What the MaoC-like dehydratase domain asks of a nanobody

The target is the N-terminal of MaoC-like dehydratase domain-containing protein, from Azospirillum: MHLFDTLREGAAFGAQELHLSDALMERWTSLYPDDPPDGRMPAGMIAVASMRAYSSLVVPRPPGNIHGSQRYEMLRRPVVGERLTTRIACAGKELKRDRRWVHFDTETVGEDGTPCFRGRMTILWAA
The starting binder is a nanobody, numbered sequentially along the chain: EVQLVESGGGLVQPGGSLRLSCAASGRTSGILTMAWFRQAPGQEREFVAGIFILFEDTLYADSVRGRFTNSRDNSKNTLYLQMNSLRAEDTAVYYCAAVKLYLPDSIPRPEAYDYWGQGTLVTVSS

Co-folded model of the target and the binder:
């Protein structure tokens, strides 16, 4: 269980692969019919893919965590067919007004290791 | 705006199976997360199973893991809950819920969901 007191700045939680497959693009188009892919990863998918890495890699988590905020930096927009790797690490934590805030950094790279996008998310940590 | 209609509830003996359906209609574009909750008399709504539609990732409450399977038919915009090895404690009204966000830590929380069905009754009785 990743508790606030045991989380440490710099802790890494591994990596998750994502294939930008035709099937994934079809599901995106079904969800957002006015935003079809143009051969590249949809911009809105960046946040969703980064949150998936958090969900699957930072485990187990205490029940009751609340997502606070997130931001992303685009370096290179991936293309459909690419296999991406997202890594996530703890970027720090803060205790403010009895609320436990934890920050995570994500970095998503292509198969050649070049960075595609980076993110920071902030989560209100339940325990 | 978004309408969710559950079906498939009924009376079943312990050890039996049921499959619930939740049909979504209306302005359904952007629904990223759907879930099943249940409520027994005198209890609060309890998370049963959730699905993140884009990646088809699923999450189950511990009480149903291994017995219930959450799935979705994209062509029919329908969420299914296959319930096997039913027990008396599974007796409840089952609700379908949906939201246009992906917030992984909020999936088990009823407060995270904007759209709710009217429910379907499942009775497991020996």
């Amino acid at each position: 269980m990743h508790l606030f007191d045991t989380l440490r700045e710099g802790a890494a939680f591994g990596a998750q692969e994502l294939h930008l497959s035709d099937a994934l693009m079809e599901r995106w188009t079904s969800l957002y019919p006015d935003d079809p892919p143009d051969g590249r990863m949809p911009a809105g998918m960046i946040a969703v893919a980064s949150m998936r890495a958090y969900s699957s890699l930072v485990v187990p988590r205490p029940p009751g965590n609340i997502h606070g905020s997130q931001r992303y930096e685009m370096l290179r927009r991936p293309v459909v067919g690419e296999r991406l790797t997202t890594r996530i690490a703890c970027a720090g934590k803060e205790l403010k007004r009895d609320r436990r805030w934890v920050h995570f950094d994500t970095e998503t790279v292509g198969e050649d290791g070049t960075p595609c996008f980076r993110g920071r998310m902030t989560i209100l940590w339940a325990a | 705006e978004v309408q969710l209609v559950e079906s498939g509830g009924g009376l079943v003996q312990p050890g039996g199976s049921l499959r619930l359906s939740c049909a979504a209609s209306g302005r359904t574009s952007g629904i990223l997360t759907m879930a099943w909750f249940r409520q027994a008399p005198g209890q609060e709504r309890e998370f049963v199973a959730g699905i993140f539609i884009l990646f088809e990732d699923t999450l189950y409450a511990d009480s149903v893991r291994g017995r219930f399977t959450n799935s979705r038919d994209n062509s029919k915009n329908t969420l299914y809950l296959q319930m096997n090895s039913l027990r008396a404690e599974d007796t409840a009204v089952y609700y379908c819920a949906a939201v246009k966000l992906y917030l992984p830590d909020s999936i088990p929380r009823p407060e995270a969901y904007d759209y709710w069905g009217q429910g379907t009754l499942v009775t497991v009785s020996s």
Nothing here was tested at the bench; the structures and every effect on binding are computed by models.

The first step makes two replacements in the binder's CDR3, L103Y + D105L. L103 rests against the target's H67, while D105 hydrogen-bonds to the target's Y54, touches N65 and forms a salt bridge with R61. What happens when both change? The pair is predicted to diminish binding, so the starting design remains the running best. Y103 now leans on the target's M51 and R52, but L105 has no lasting contact. A likely reason is that uncharged leucine cannot pair with R61, though the two replacements were not separated.

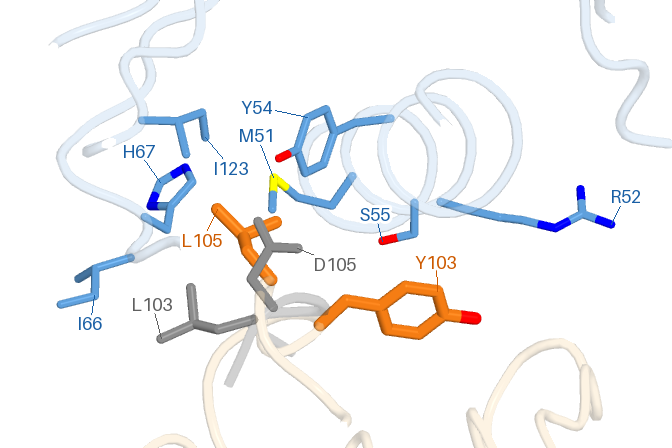
Close-up of L103Y + D105L, with the old side chains gray, the new ones orange and the target's residues blue, among them M51, R52, Y54 and H67. The close-ups each come from a single predicted structure, whose polar contacts are dashed; the text follows the consensus of the predictions, so the two can differ.

Next come I31L in CDR1 and I53V in CDR2. The binder's I31 only grazes the target's L31, and I53 lightly meets R27 and L31. Does trading one greasy side chain for another matter? Computed binding goes up, and I31L + I53V are carried forward. The new L31 still only grazes its target namesake, but V53 now sits firmly against it, and the binder's framework residue N74 reaches R27. The better greasy contact at 53 may contribute, although the pair was tried only together.

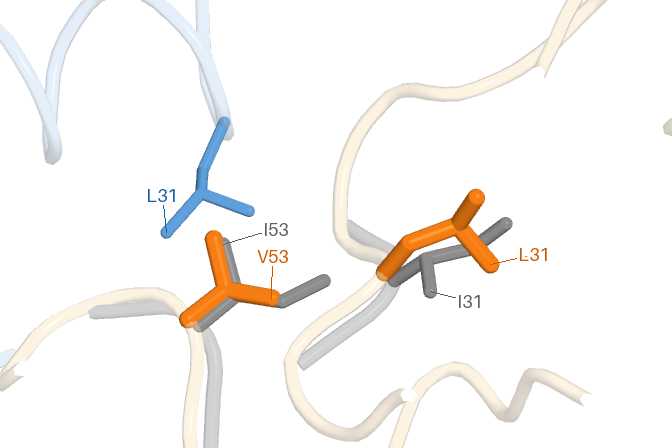
Close-up of I31L + I53V beside the target's L31.

P108, in CDR3, has no steady contact with the target. Can P108A, a replacement away from the interface, change anything? It is predicted to be helpful, and it joins the running best. A108 touches nothing on the target either; the one visible gain is a hydrogen bond from N74 to the target's S30. The contacts do not show how position 108 would bring that about.

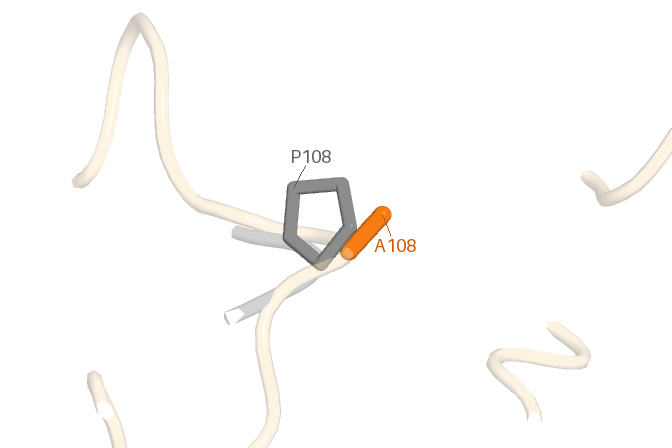
Close-up of P108A, where no target residue is close enough to be drawn.

The following step pairs L54F in CDR2 with P104E in CDR3. L54 is surrounded by the target's L24, R27, W28, L31, M45 and V48, and its backbone hydrogen-bonds to R27. P104 touches the target's Y54, and its backbone hydrogen-bonds to R61. Will a larger greasy residue and a new negative charge be accepted? The pair is predicted to be very harmful, and the running best is unchanged. The model cannot place this variant reliably, so there are no new contacts to read. Phenylalanine's extra bulk may suit position 54 poorly, but P104E could equally be to blame.

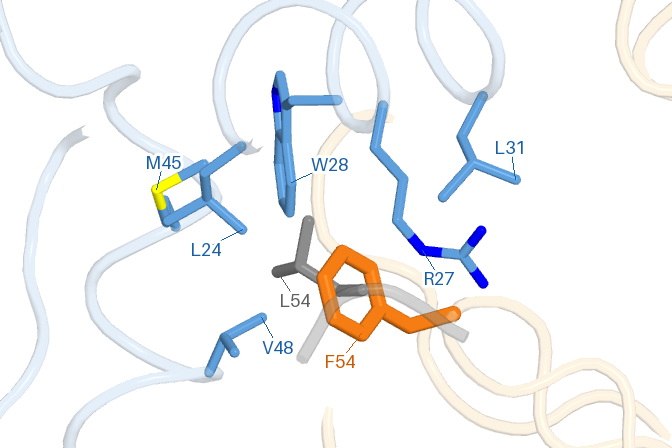
Close-up of L54F with the target's L24, R27, W28, L31, M45 and V48.

Now take G30D + L54T. G30, in CDR1, holds the target's L31 through a backbone-to-backbone hydrogen bond, and L54 has the greasy surroundings just described. How does the interface respond to a charge at one position and a smaller, more polar side chain at the other? Computed binding goes down sharply, and neither replacement is kept. Again the predicted placement is too uncertain to interpret. Threonine probably offers too little greasy surface at 54, but G30D is an untested alternative explanation.

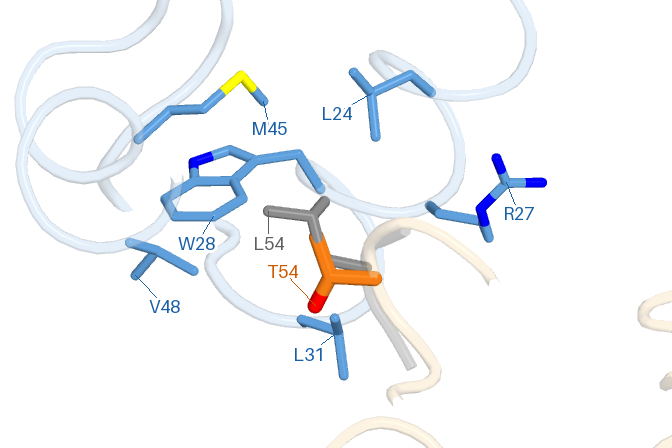
Close-up of L54T with the target's L24, R27, W28, L31, M45 and V48.

L31I + P110A returns position 31 to isoleucine and trims a CDR3 proline. The binder's L31 barely meets the target's L31, and P110 meets nothing. Is this a neutral move? It is predicted to diminish binding by a large margin, so the running best stands. I31 keeps the same faint contact and A110 has none, while V53 loses its hold on the target's L31. That loss seems small beside the size of the drop, which the contacts do not fully explain.

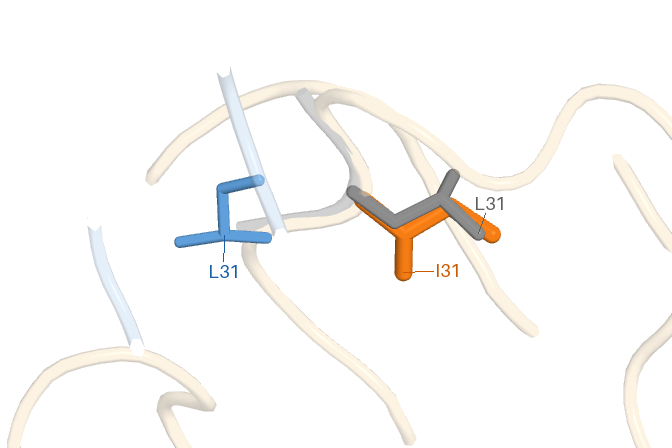
Close-up of L31I beside the target's L31.

F55, in CDR2, spreads over the target's L18, L24, V48, A49 and R52. What does F55V, a replacement made alone, do? It is predicted to be very harmful and is dropped. V55 only grazes R27, and the whole binder shifts: S29 picks up the target's Y32 and D35, while G30 loses its backbone bond and L54 loses L24 and L31. Valine is smaller and has no aromatic ring, so it probably cannot cover the surface that phenylalanine did.

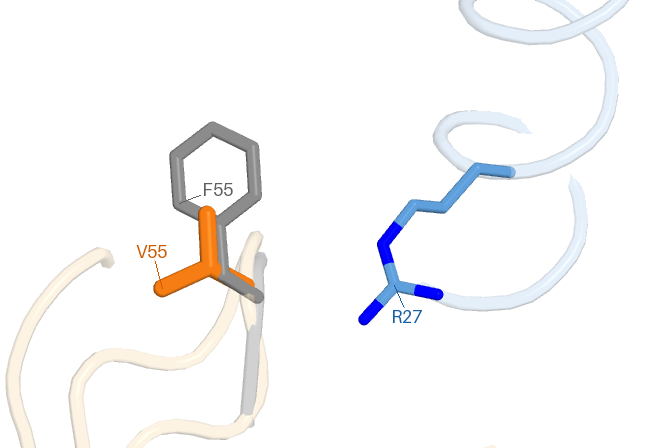
Close-up of F55V beside the target's R27, with the old binder laid onto the new pose.

G30V + L54W puts bulk at two positions at once. G30 supplies the backbone bond to the target's L31, and L54 fills its greasy site. Can tryptophan do leucine's job? With this pair, computed binding drops heavily, and the running best is retained. W54 actually keeps most of its neighbors and its backbone bond to R27, losing M45. But V30 has no steady contact, the pose shifts, and F55 lets go of the target's L18 and L24. The added bulk may be what displaces the binder, though which replacement matters more is unknown.

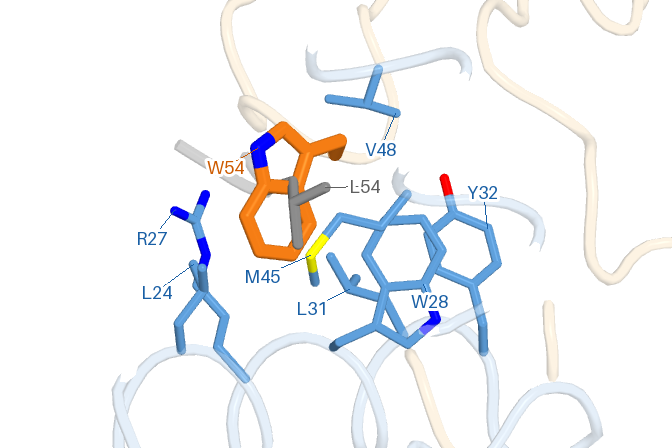
Close-up of L54W with target residues including L24, R27, W28, L31 and V48.

L54Q + P104K tests polarity at 54 and a positive charge at 104, where proline touches the target's Y54 and its backbone bonds to R61. Would these side chains serve? The pair is predicted to be severely harmful and is not adopted. No trustworthy placement emerges, so the contacts are silent. Glutamine's polar end is probably a poor match for the mostly greasy residues around 54, but lysine's share is unresolved.

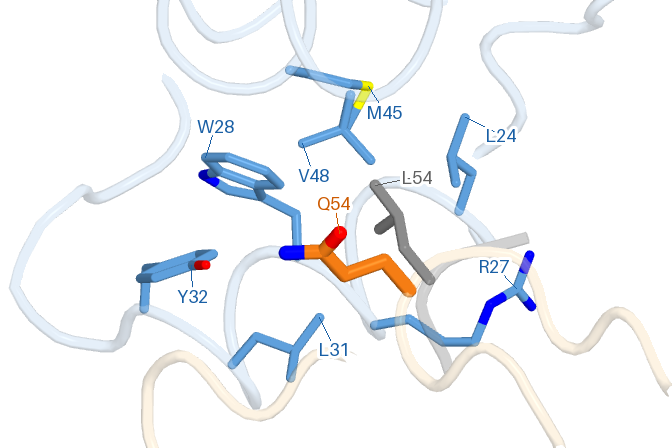
Close-up of L54Q, laid onto the earlier design's pose, with target residues including L24, R27, W28, L31 and V48.

D57, in CDR2, forms a salt bridge with the target's R52. If D57Q is made alone, is a polar side chain enough? Computed binding goes down by a large amount, and aspartate stays. Q57 has no steady contact, and the pose moves: G30's backbone bond disappears, L54 loses the target's L31 and M45, and S29 turns to Y32 and D35. Glutamine has no charge, so the pairing with R52 cannot survive, which is the likely root of the loss.

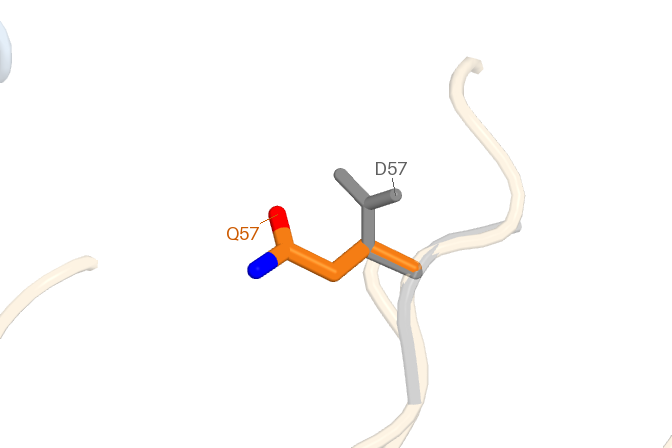
Close-up of D57Q, with the old binder laid onto the new pose and no target residue close enough to be drawn.

In L54W + E56W, two CDR2 residues become tryptophan. L54 sits in its greasy site, and E56 lies against the target's R27 and forms a salt bridge with it. Can aromatic surface replace both? The pair is predicted to diminish binding greatly, and the running best does not move. The variant cannot be placed with confidence. Neutral tryptophan cannot keep E56's salt bridge, a plausible part of the cost, but the step does not divide the blame.

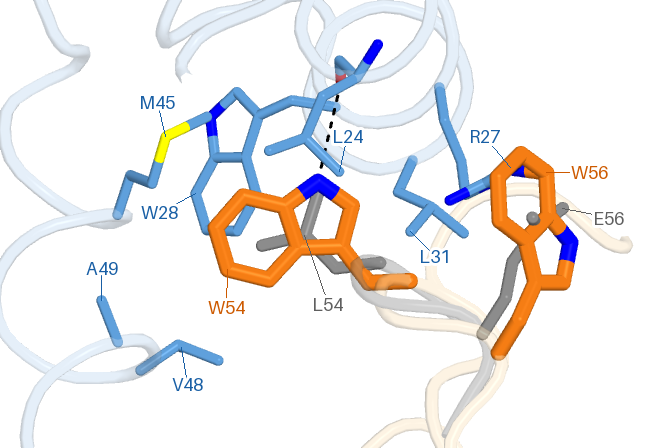
Close-up of L54W + E56W with target residues including L24, R27, W28, L31 and V48.

G30D + F55L combines a charge in CDR1 with a different greasy residue at 55. G30 gives the backbone bond to the target's L31, and F55 covers L18, L24, V48, A49 and R52. Does leucine come closer to phenylalanine than valine did? The pair is predicted to be highly harmful, so both original residues remain. With no dependable placement, only an inference is possible: leucine, like valine, lacks the aromatic ring. G30D may also contribute.

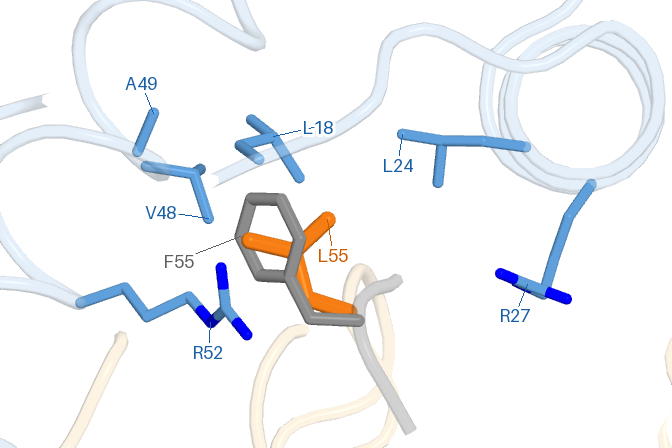
Close-up of F55L with the target's L18, L24, R27, V48, A49 and R52.

Next are F52D in CDR2 and R109S in CDR3. In the running best, neither F52 nor R109 has a steady contact with the target. What can replacing them do? Computed binding goes up, and F52D + R109S are carried forward. D52 and S109 make no contact themselves. Elsewhere, P104 gains the target's H67 and D105 hydrogen-bonds to it, while N74 loses R27. Those CDR3 gains may help, but the contacts do not reveal how the two replacements lead to them.

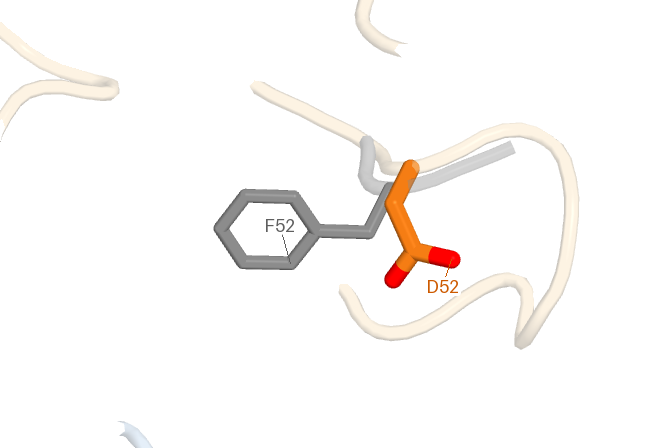
Close-up of F52D, where no target residue is close enough to be drawn.

S29, in CDR1, lightly touches the target's L31 and P33. Does S29E, a larger and charged side chain, find a use there? It is predicted to be harmless, leaving binding about level, and the running best keeps serine. E29 settles against P33, while P104 loses the target's M51. One modest gain and one modest loss may roughly cancel.

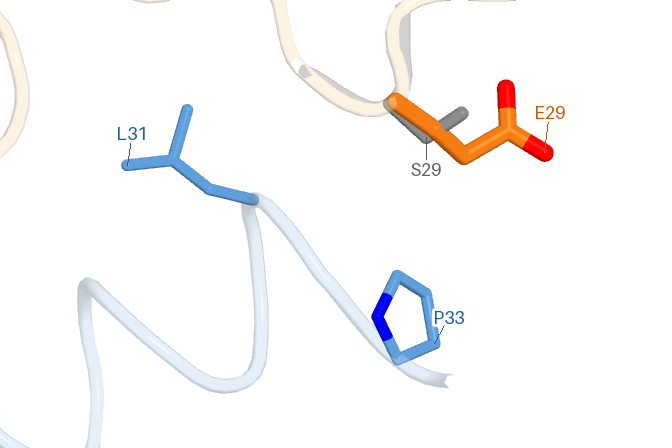
Close-up of S29E with the target's L31 and P33.

L32V + D57E makes two conservative replacements. L32, in CDR1, touches the target's L31 and V48; D57 holds R52 by a salt bridge. Is keeping the character of each side chain enough? Apparently not: the pair is predicted to be very harmful and is rejected. E57 keeps the salt bridge, but V32 reaches only L31, L54 loses the target's M45 and V48, and F55 loses A49. Valine's smaller size may explain part of this, though D57E cannot be cleared.

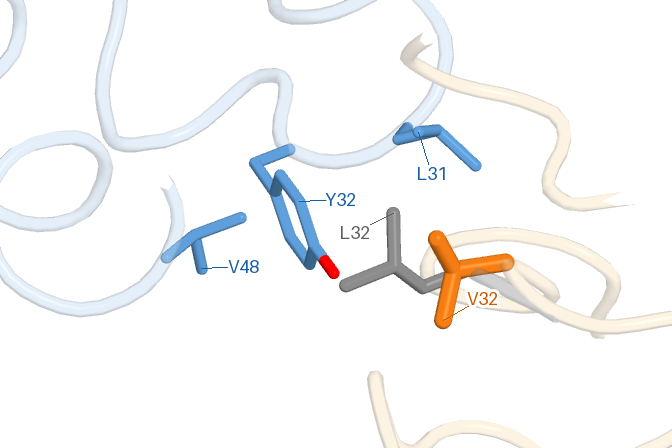
Close-up of L32V with the target's L31, Y32 and V48.

Y102, in CDR3, lies against the target's V48, M51 and R52. Would Y102W, a larger aromatic, do as well? It is predicted to diminish binding, and tyrosine stays. W102 touches the same three residues, and N74 even regains R27, so the contacts do not explain the decline.

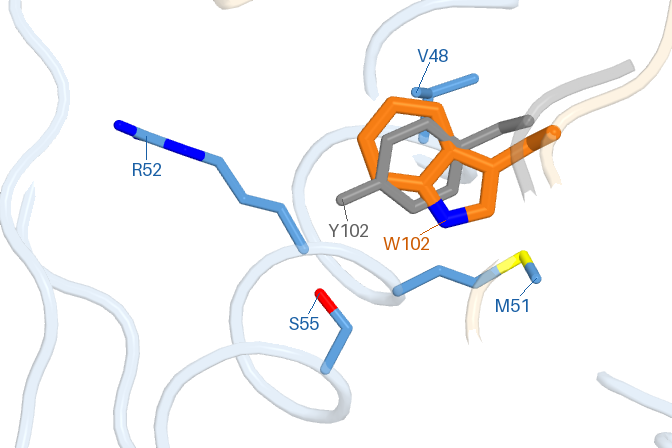
Close-up of Y102W with the target's V48, M51, R52 and S55.

The overall best therefore carries I31L, I53V, P108A, F52D and R109S, and its predicted binding is far better than the start's: EVQLVESGGGLVQPGGSLRLSCAASGRTSGLLTMAWFRQAPGQEREFVAGIDVLFEDTLYADSVRGRFTNSRDNSKNTLYLQMNSLRAEDTAVYYCAAVKLYLPDSIASPEAYDYWGQGTLVTVSS

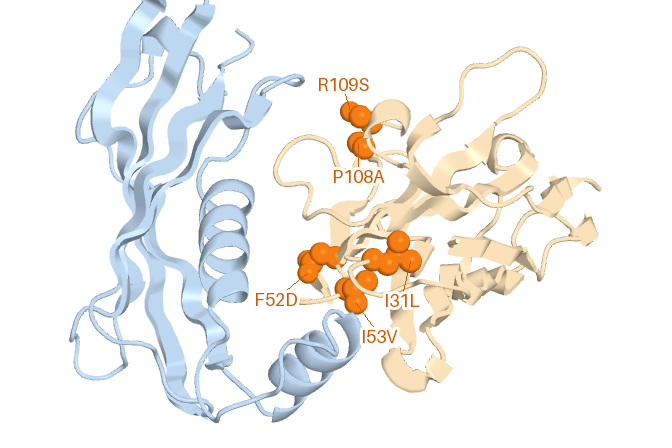
The whole final complex, with the target pale blue, the binder pale orange and the side chains that differ from the start shown as orange spheres.

What does this target want from a binder? The predictions favor a greasy CDR2 center flanked by negative charges. Position 54 favors leucine: phenylalanine, threonine, glutamine and tryptophan all came with large losses, though always alongside a second replacement. Position 55 favors phenylalanine; valine alone was costly, and leucine fared badly in a pair. Position 57 needs a negative charge facing the target's R52, and aspartate is the safe choice, since glutamate was tried only with L32V. E56 facing R27 and D105 facing R61 look worth keeping for the same reason, on thinner evidence.

In CDR1, glycine at 30 is favored over aspartate or valine, both tested only in pairs, while 29 tolerates serine or glutamate. In CDR3, tyrosine at 102 is preferred to tryptophan. Avoid polar or oversized side chains at 54, loss of the ring at 55 and loss of charge at 57. Finally, positions without direct contact still deserve attention: P108A alone, and F52D + R109S together, were predicted to help.